# Side-chain swaps in a minibinder against a DUF5615 protein

The target was a bacterial DUF5615 domain-containing protein.

Target sequence: MPLPVKVDEDLPEDVAAIFAAAGYAAATVRSQGWGGLLDEELWPKVQAEGHWLVTADKAFGNIRLYVPGTYISVVLLQADEESRRNYLELASATVRSLRLEEFPGCLIVATSRGIRIRGRS

Starting binder sequence: SPNKVTVEYKKEKNDQGTTVLLVLVKFPSGDFIYYPLFLTKEEEEMIEEIVEELREEAEEELEELLQQ

Predicted starting complex, target first:
């Protein structure tokens, strides 16, 4: 079964297409009928379904609130300027650089400077 | 000091012949950061310098997060 990936509604829909082309079972928050949920409502649903979250919301980068090793991994796309092109470039760089399956429980951060995968043993 | 940051790395080639450097920085706390990098041919000659810069960057980033 391909790894299930949920793409947050704060990202362009084509981000899901990039992960799908890379072989993941990618769906958007909106296509599943979860649009408009607060982070505190969305997070439990994503975790309960066992999905890897792809998001632009910097709150998920707070390792005191979302401690690596306690959750199913998160991919955080942090663009210098928020644009469709920049987010698609970050998504493409992510799938080119790694396979998500290799990094369970990690915070994967993609920026213009590269990919950083944060975890805790 | 008995608790020091450790840095490990390995160099691989991907399916398209590009050199990929995977750098792992491990902290005494148990936190770690992986950096997967695509190297140019020029950068392949500078691996030790690249690794040291990443070690310093990782230390700064983690210290800032922990001070919040």
């Amino acid at each position: 079964m391909p790894l299930p990936v949920k793409v947050d509604e704060d990202l362009p829909e084509d981000v899901a297409a990039i992960f799908a082309a890379a072989g993941y079972a990618a769906a958007t928050v909106r296509s599943q009928g979860w649009g408009g949920l607060l982070d505190e409502e969305l997070w439990p649903k994503v975790q309960a379904e066992g999905h890897w979250l792809v998001t632009a919301d910097k709150a998920f980068g707070n390792i005191r609130l979302y401690v690596p090793g306690t959750y199913i991994s998160v991919v955080l796309l942090q663009a210098d300027e928020e644009s469709r092109r920049n987010y698609l470039e970050l998504a493409s760089a992510t799938v080119r650089s790694l396979r998500l399956e290799e990094f369970p429980g990690c915070l994967i951060v993609a920026t213009s400077r590269g990919i950083r995968i944060r975890g805790r043993s | 000091s008995p608790n020091k940051v450790t840095v490990e790395y390995k160099k691989e080639k991907n399916d398209q012949g590009t050199t990929v450097l995977l750098v792992l920085v491990k902290f005494p706390s148990g936190d770690f950061i992986y950096y997967p990098l695509f190297l140019t041919k020029e950068e392949e000659e500078m691996i030790e310098e690249i690794v040291e810069e990443l070690r310093e960057e990782a230390e700064e980033e983690l210290e800032e997060l922990l001070q919040q």

All structures and binding outcomes described here were computed predictions, not measurements.

## F38Y and E57W

In the starting binder, Phe38 on the third strand lay against target Arg96 and Ser97, while Glu57 on the helix formed salt bridges with target Arg113 and Arg116. The F38Y/E57W variant was predicted to bind far more weakly than the start, which remained the incumbent, or best design so far. No reliable bound arrangement emerged. Losing the salt bridges was a plausible cause, but the swaps were not separated.

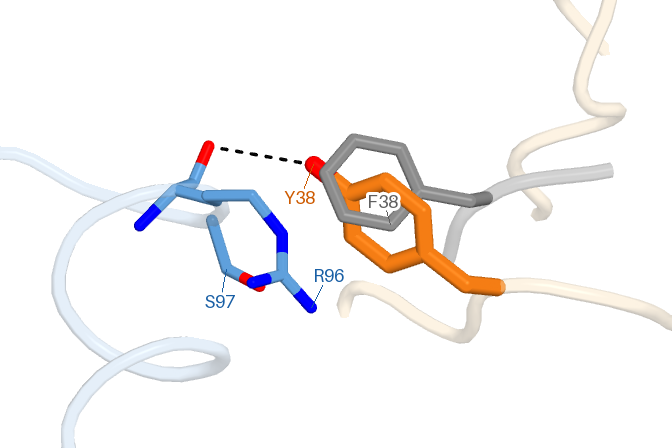
F38Y beside target Arg96 and Ser97, with the old side chain gray, the new one orange and target residues blue. These views use one predicted model apiece and draw its polar contacts as dashes; some don't hold up in repeat predictions, and the text doesn't count them.

## V25I and D31N

Binder Val25, on the second strand, had no lasting target contact, and Asp31, on the third, grazed target Gly119 and Arg120. The call for V25I with D31N was that predicted binding rose sharply, making this the incumbent.

Binder Asn31 and the Ser29 backbone now hydrogen-bonded to target Arg120, although the helix lost its salt bridges to target Arg116. Better bonding around that end of the strand may have helped, though V25I could have contributed indirectly.

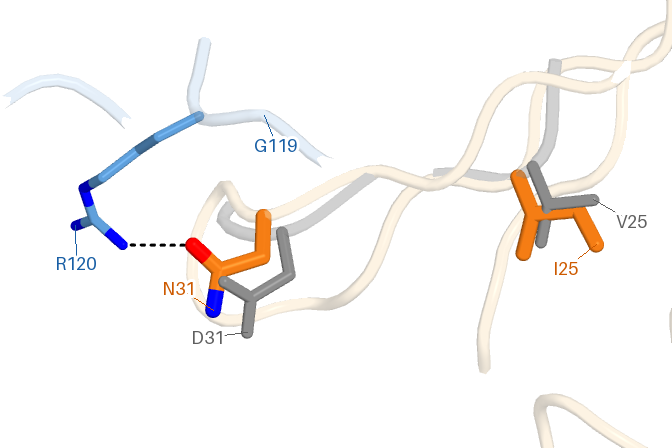
D31N and V25I, with target Gly119 and Arg120.

## F32M and Y34M

Binder Phe32 rested on target Gly119 and Arg120, and binder Tyr34 on target Phe103 and Ile117. Both also made backbone hydrogen bonds to the target's strand. For F32M with Y34M, predicted binding pointed steeply downward, and no dependable complex was found. Two flexible methionines may have supported the strand pairing less well than two rings.

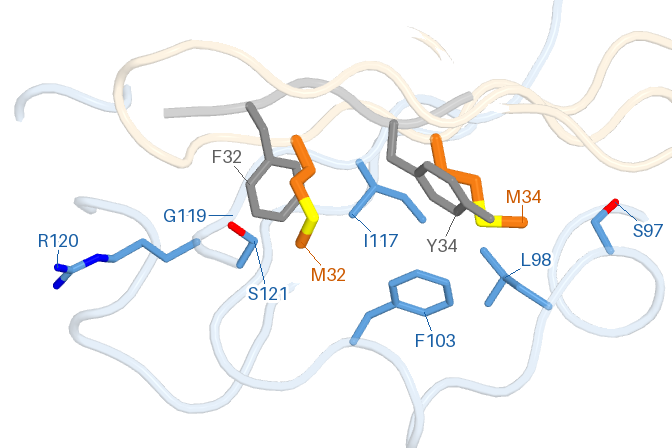
F32M and Y34M, with target residues including Phe103, Ile117, Gly119 and Arg120.

## G30D and E61A

Binder Gly30 hydrogen-bonded through its backbone to target Ser121, and the helix residue Glu61 formed a salt bridge with target Arg118. The variant carrying G30D and E61A showed a large loss in computed affinity and could not be placed with confidence. Alanine cannot form a salt bridge, and aspartate may have crowded a spot suited to glycine.

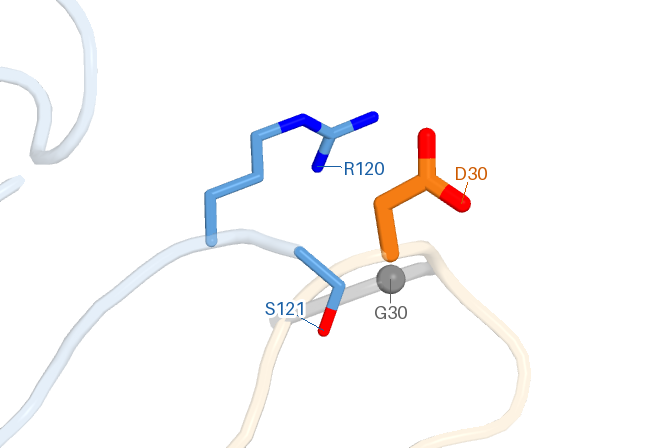
G30D laid onto the earlier design's pose, near target Arg120 and Ser121.

## P36W and E59Q

Pro36, on the binder's third strand, touched target Ile115 and Ile117, while Glu59 on its helix had no stable target partner. Introducing P36W and E59Q increased predicted affinity, and both were carried forward.

Trp36 kept those contacts and reached target Phe103. New backbone hydrogen bonds joined it to target Ile115, and binder Phe38 to target Arg113, although binder Asn31 lost its bond to target Arg120. Proline lacks a backbone amide hydrogen, so replacing it probably let the strand pairing extend.

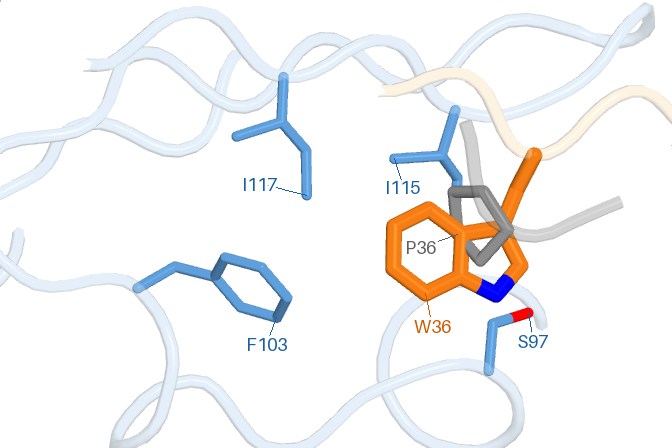
P36W with target Ser97, Phe103, Ile115 and Ile117.

## Y34I, W36F and L37D

Binder Tyr34 and Trp36 both paired with the target's strand and touched its Phe103, while binder Leu37 brushed target Arg113 and Gly114. Applied together, Y34I, W36F and L37D yielded a far looser predicted binder, with no trustworthy placement. Shrinking two hydrophobic neighbours while adding aspartate, a poor strand former, may have undermined the pairing.

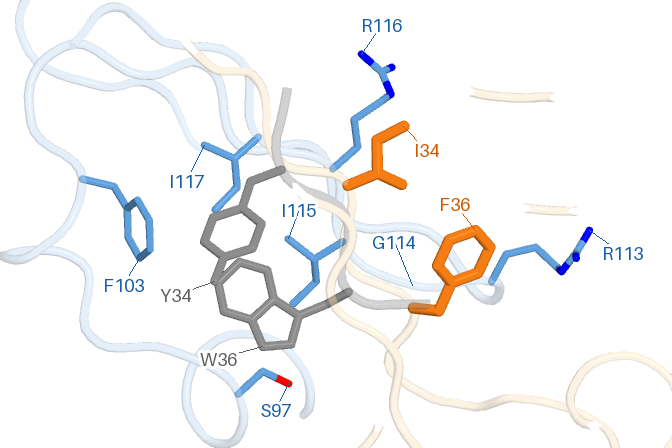
W36F and Y34I laid onto the earlier design's pose, near target Phe103, Ile115 and Ile117.

## F32Y and I33W

Binder Phe32 sat against target Gly119 and Arg120, and its neighbour Ile33 against target Arg116 and Arg118. The F32Y/I33W variant was modelled as a weaker binder than the incumbent. Tyr32 preserved the old contacts, but Trp33 retained only target Arg118. The bulky indole perhaps fitted the two arginines less well than isoleucine had.

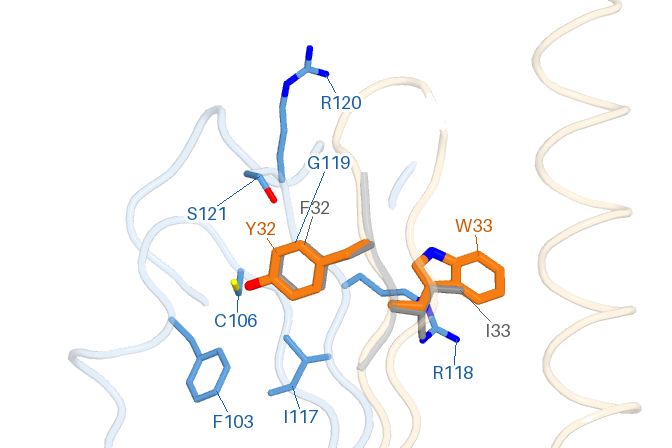
F32Y and I33W, with target residues including Arg118, Gly119 and Arg120.

## L37Y and E61V

Binder Leu37 only skimmed target Arg113 and Gly114, whereas binder Glu61 paired with the charge of target Arg118. The prediction for L37Y with E61V was that binding went down. Tyr37 leaned on target Arg113, but binder Phe38 stopped doing so, and Val61 made no lasting contact. The lost salt bridge may have outweighed anything the new ring added.

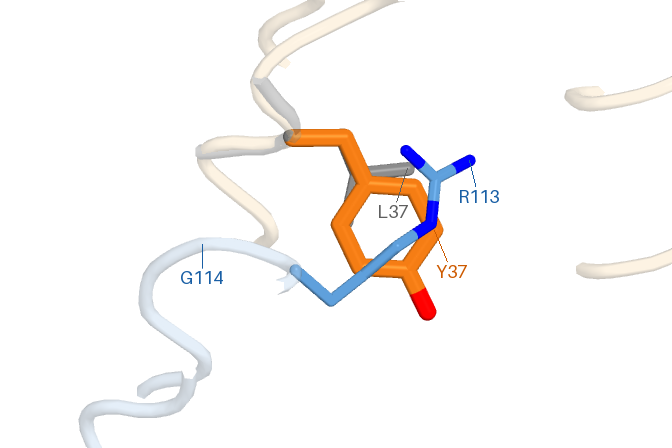
L37Y beside target Arg113 and Gly114.

## D15S and Y35K

Asp15, in a binder loop, had no consistent target contact, and Tyr35, on the third strand, lay along target Arg116. For D15S with Y35K, the direction of computed binding was downward.

Ser15 grazed target Arg96. Lys35 still met target Arg116, but binder Ile33 no longer did. An aromatic ring can stack favourably on arginine, whereas lysine probably brought charge repulsion.

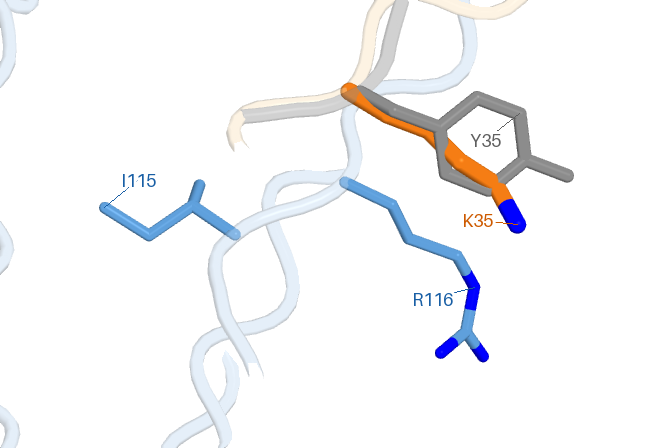
Y35K beside target Ile115 and Arg116.

## F32L and Y35I

The binder's Phe32 ring covered target Gly119 and Arg120, and its Tyr35 ring met target Arg116. The variant with F32L and Y35I registered a loss in predicted affinity. Leu32 kept its backbone bond but shifted onto target Ser121, and Ile35 still touched target Arg116. This second setback without Tyr35 suggested that its ring mattered, though neither variant isolated it.

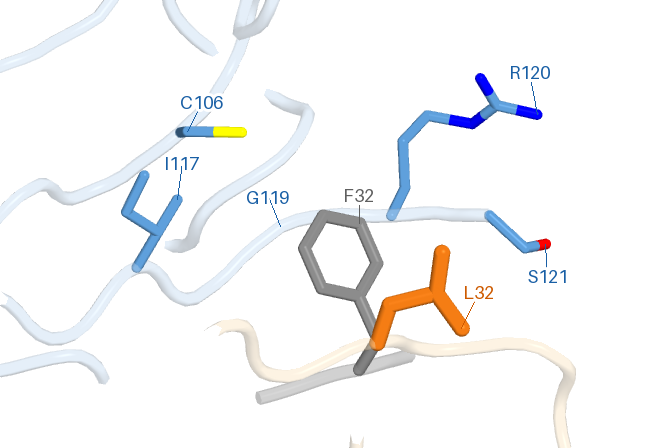
F32L with target residues including Gly119, Arg120 and Ser121.

## F38L and E61K

Binder Phe38 nestled against target Ala93, Arg113 and Gly114, and binder Glu61 held its salt bridge to target Arg118. Introducing F38L and E61K greatly decreased modelled affinity. Leu38 kept only the backbone bond to target Arg113, and Lys61 found no steady partner. Lost ring packing and a reversed charge near arginine were both likely contributors.

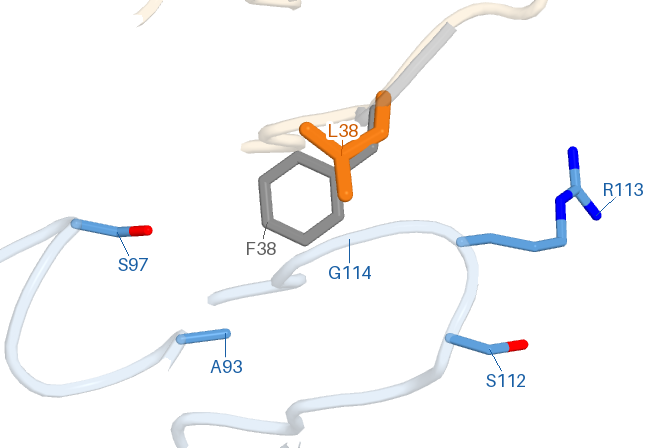
F38L with target residues including Ala93, Arg113 and Gly114.

## I33T, L37T and F38L

On the binder, Ile33 touched target Arg116 and Arg118, Leu37 brushed target Arg113 and Gly114, and Phe38 pressed on those two and target Ala93. Together, I33T, L37T and F38L yielded a much looser binder in the prediction.

Thr33 added a hydrogen bond to target Arg118, Thr37 stayed peripheral, and Leu38 again kept only its backbone bond. Two large losses sharing F38L pointed to the missing ring, without proving it responsible.

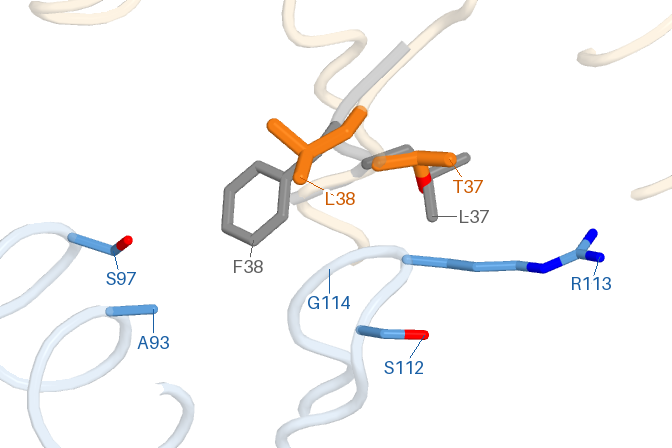
F38L and L37T, with target residues including Ala93, Arg113 and Gly114.

## W36I, F38Y and T40N

Binder Trp36 contacted target Phe103, Ile115 and Ile117, and binder Phe38 contacted target Ala93, Arg113 and Gly114. Thr40, in a binder loop, made no sustained contact. The W36I/F38Y/T40N variant was predicted to be a stronger binder and became the incumbent.

Ile36 kept its backbone bond and now met target Leu98, while binder Tyr34 regained its packing on target Ile117. Tyr38 preserved the ring contacts and added a hydrogen bond to target Ser97, a plausible source of the gain. Asn40 stayed unengaged. The earlier loss with F38Y therefore probably reflected E57W or the different surrounding sequence.

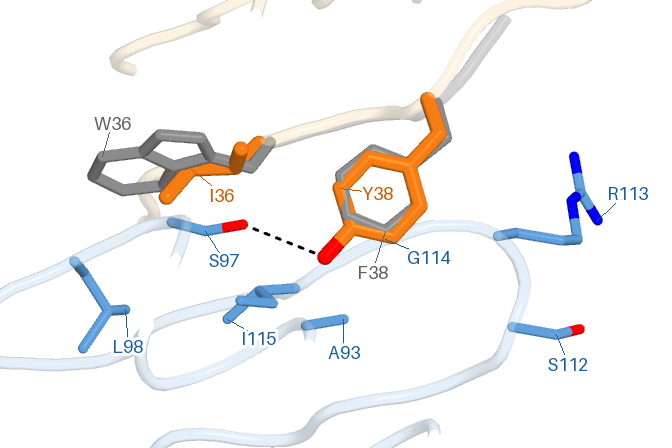
F38Y and W36I, with target residues including Ala93, Ser97, Leu98 and Ile115.

## F32L and Y34F

Binder Phe32 still lay on target Gly119 and Arg120, and binder Tyr34 on target Phe103 and Ile117. The call for F32L with Y34F was that predicted binding stayed about flat, so the incumbent was retained. Leu32 touched target Arg120 and Ser121, and Phe34 reproduced the tyrosine's contacts. Apparently neither the ring at 32 nor the hydroxyl at 34 was essential.

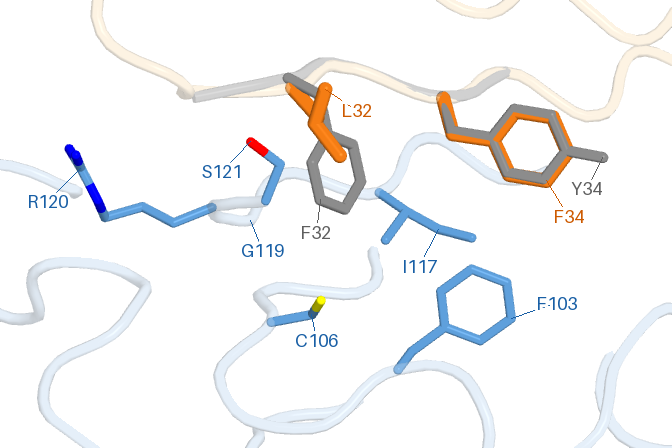
F32L and Y34F, with target residues including Phe103, Ile117, Arg120 and Ser121.

## F32K, I33L and L37S

Binder Phe32 contacted target Gly119 and Arg120, binder Ile33 spanned target Arg116 and Arg118, and binder Leu37 hardly reached the target. With F32K, I33L and L37S, expected binding headed sharply downward.

Lys32 shifted onto target Ser121, Leu33 lost target Arg116, and Ser37 remained marginal. A positive charge near arginines, together with residues less inclined to form a strand, may have been responsible.

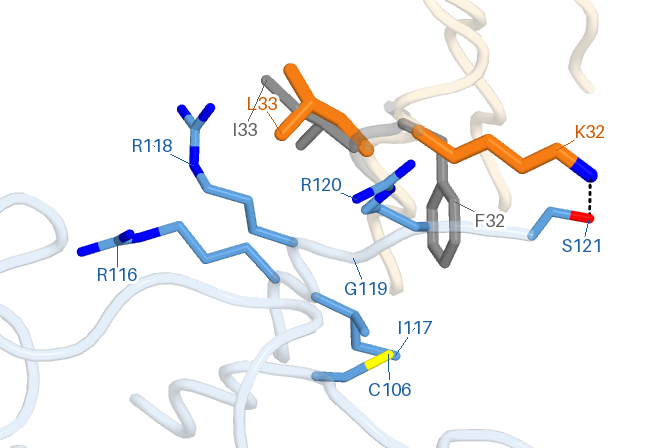
F32K and I33L, with target residues including Arg116, Arg118, Arg120 and Ser121.

## F32K and I33V

Between them, the incumbent's Phe32 and Ile33 covered target Arg116, Arg118, Gly119 and Arg120. The variant combining F32K and I33V showed a loss in computed affinity. Lys32 kept only its backbone bond, Val33 touched only target Arg118, and binder Gly30 lost its backbone pairing with target Ser121. The milder decline than in the previous variant might have reflected valine's preference for strands or the retained Leu37.

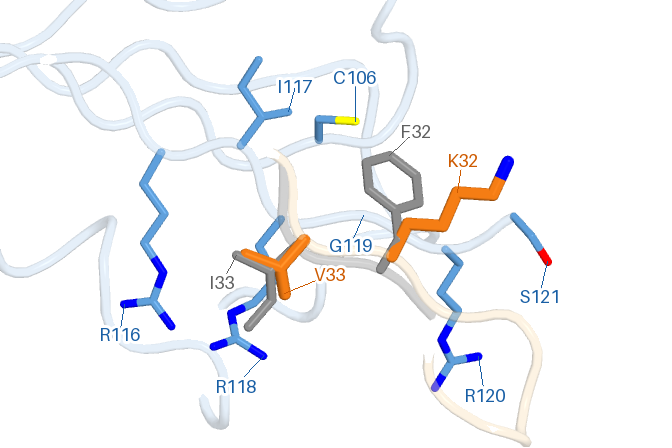
F32K and I33V, with target residues including Arg116, Arg118, Gly119 and Ser121.

## F32S, Y34F and E61Q

In the incumbent, Phe32 rested on target Gly119 and Arg120, Tyr34 met target Phe103 and Ile117, and Glu61 bridged to target Arg118. Introducing F32S, Y34F and E61Q decreased predicted affinity.

Ser32 traded packing for an extra hydrogen bond to the backbone of target Gly119, and Gln61 only grazed target Arg118. Since Phe34 kept its contacts, the lost packing and salt bridge were the likelier causes.

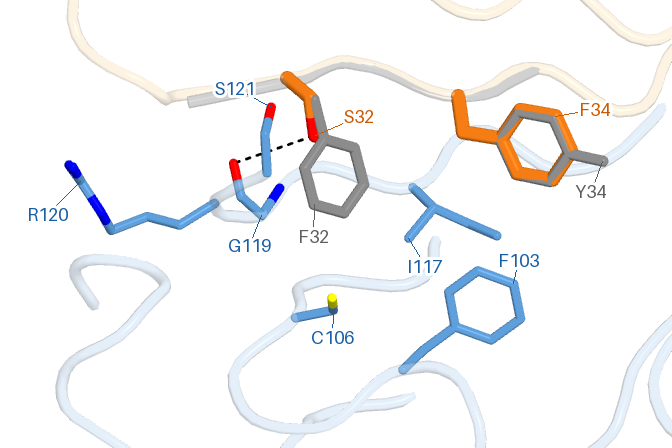
F32S and Y34F, with target residues including Phe103, Ile117, Gly119 and Arg120.

## The final design

The best design was the W36I/F38Y/T40N variant, which also carried V25I, D31N and E59Q. It was predicted to bind far better than the start, with a confidently modelled interface.

Final sequence: SPNKVTVEYKKEKNDQGTTVLLVLIKFPSGNFIYYILYLNKEEEEMIEEIVEELREEAQEELEELLQQ

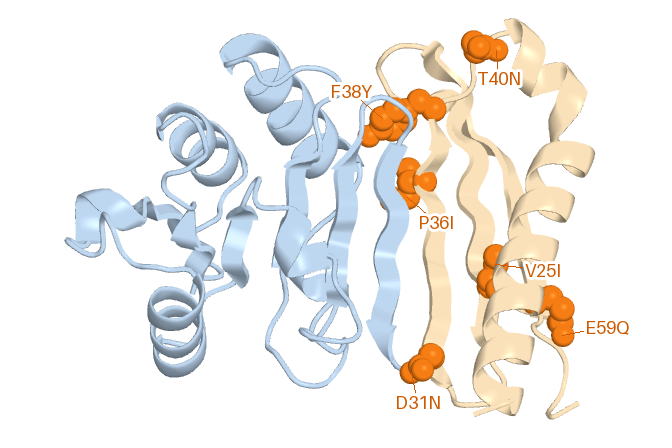
The final complex, with the target pale blue, the binder pale orange and side chains that differ from the start as orange spheres.

## What this target wanted from a binder

The predictions favoured a binder strand whose positions 30, 32, 34, 36 and 38 paired with the target backbone from Ser121 back to Arg113. Along it, they favoured glycine at 30, phenylalanine or leucine at 32, and an aromatic ring at 34 against target Phe103 and Ile117. Position 36 suited a hydrophobic residue with a free backbone amide hydrogen, and 38 a tyrosine reaching target Ala93 and Ser97. Target Arg116 and Arg118 were best met by binder Ile33, Tyr35 and the negatively charged Glu61.

The predictions argued against proline at 36, leucine at 38, lysine at 32 or 35, and removing the acid at 61. Because every variant combined swaps, these preferences for single positions remained inferences.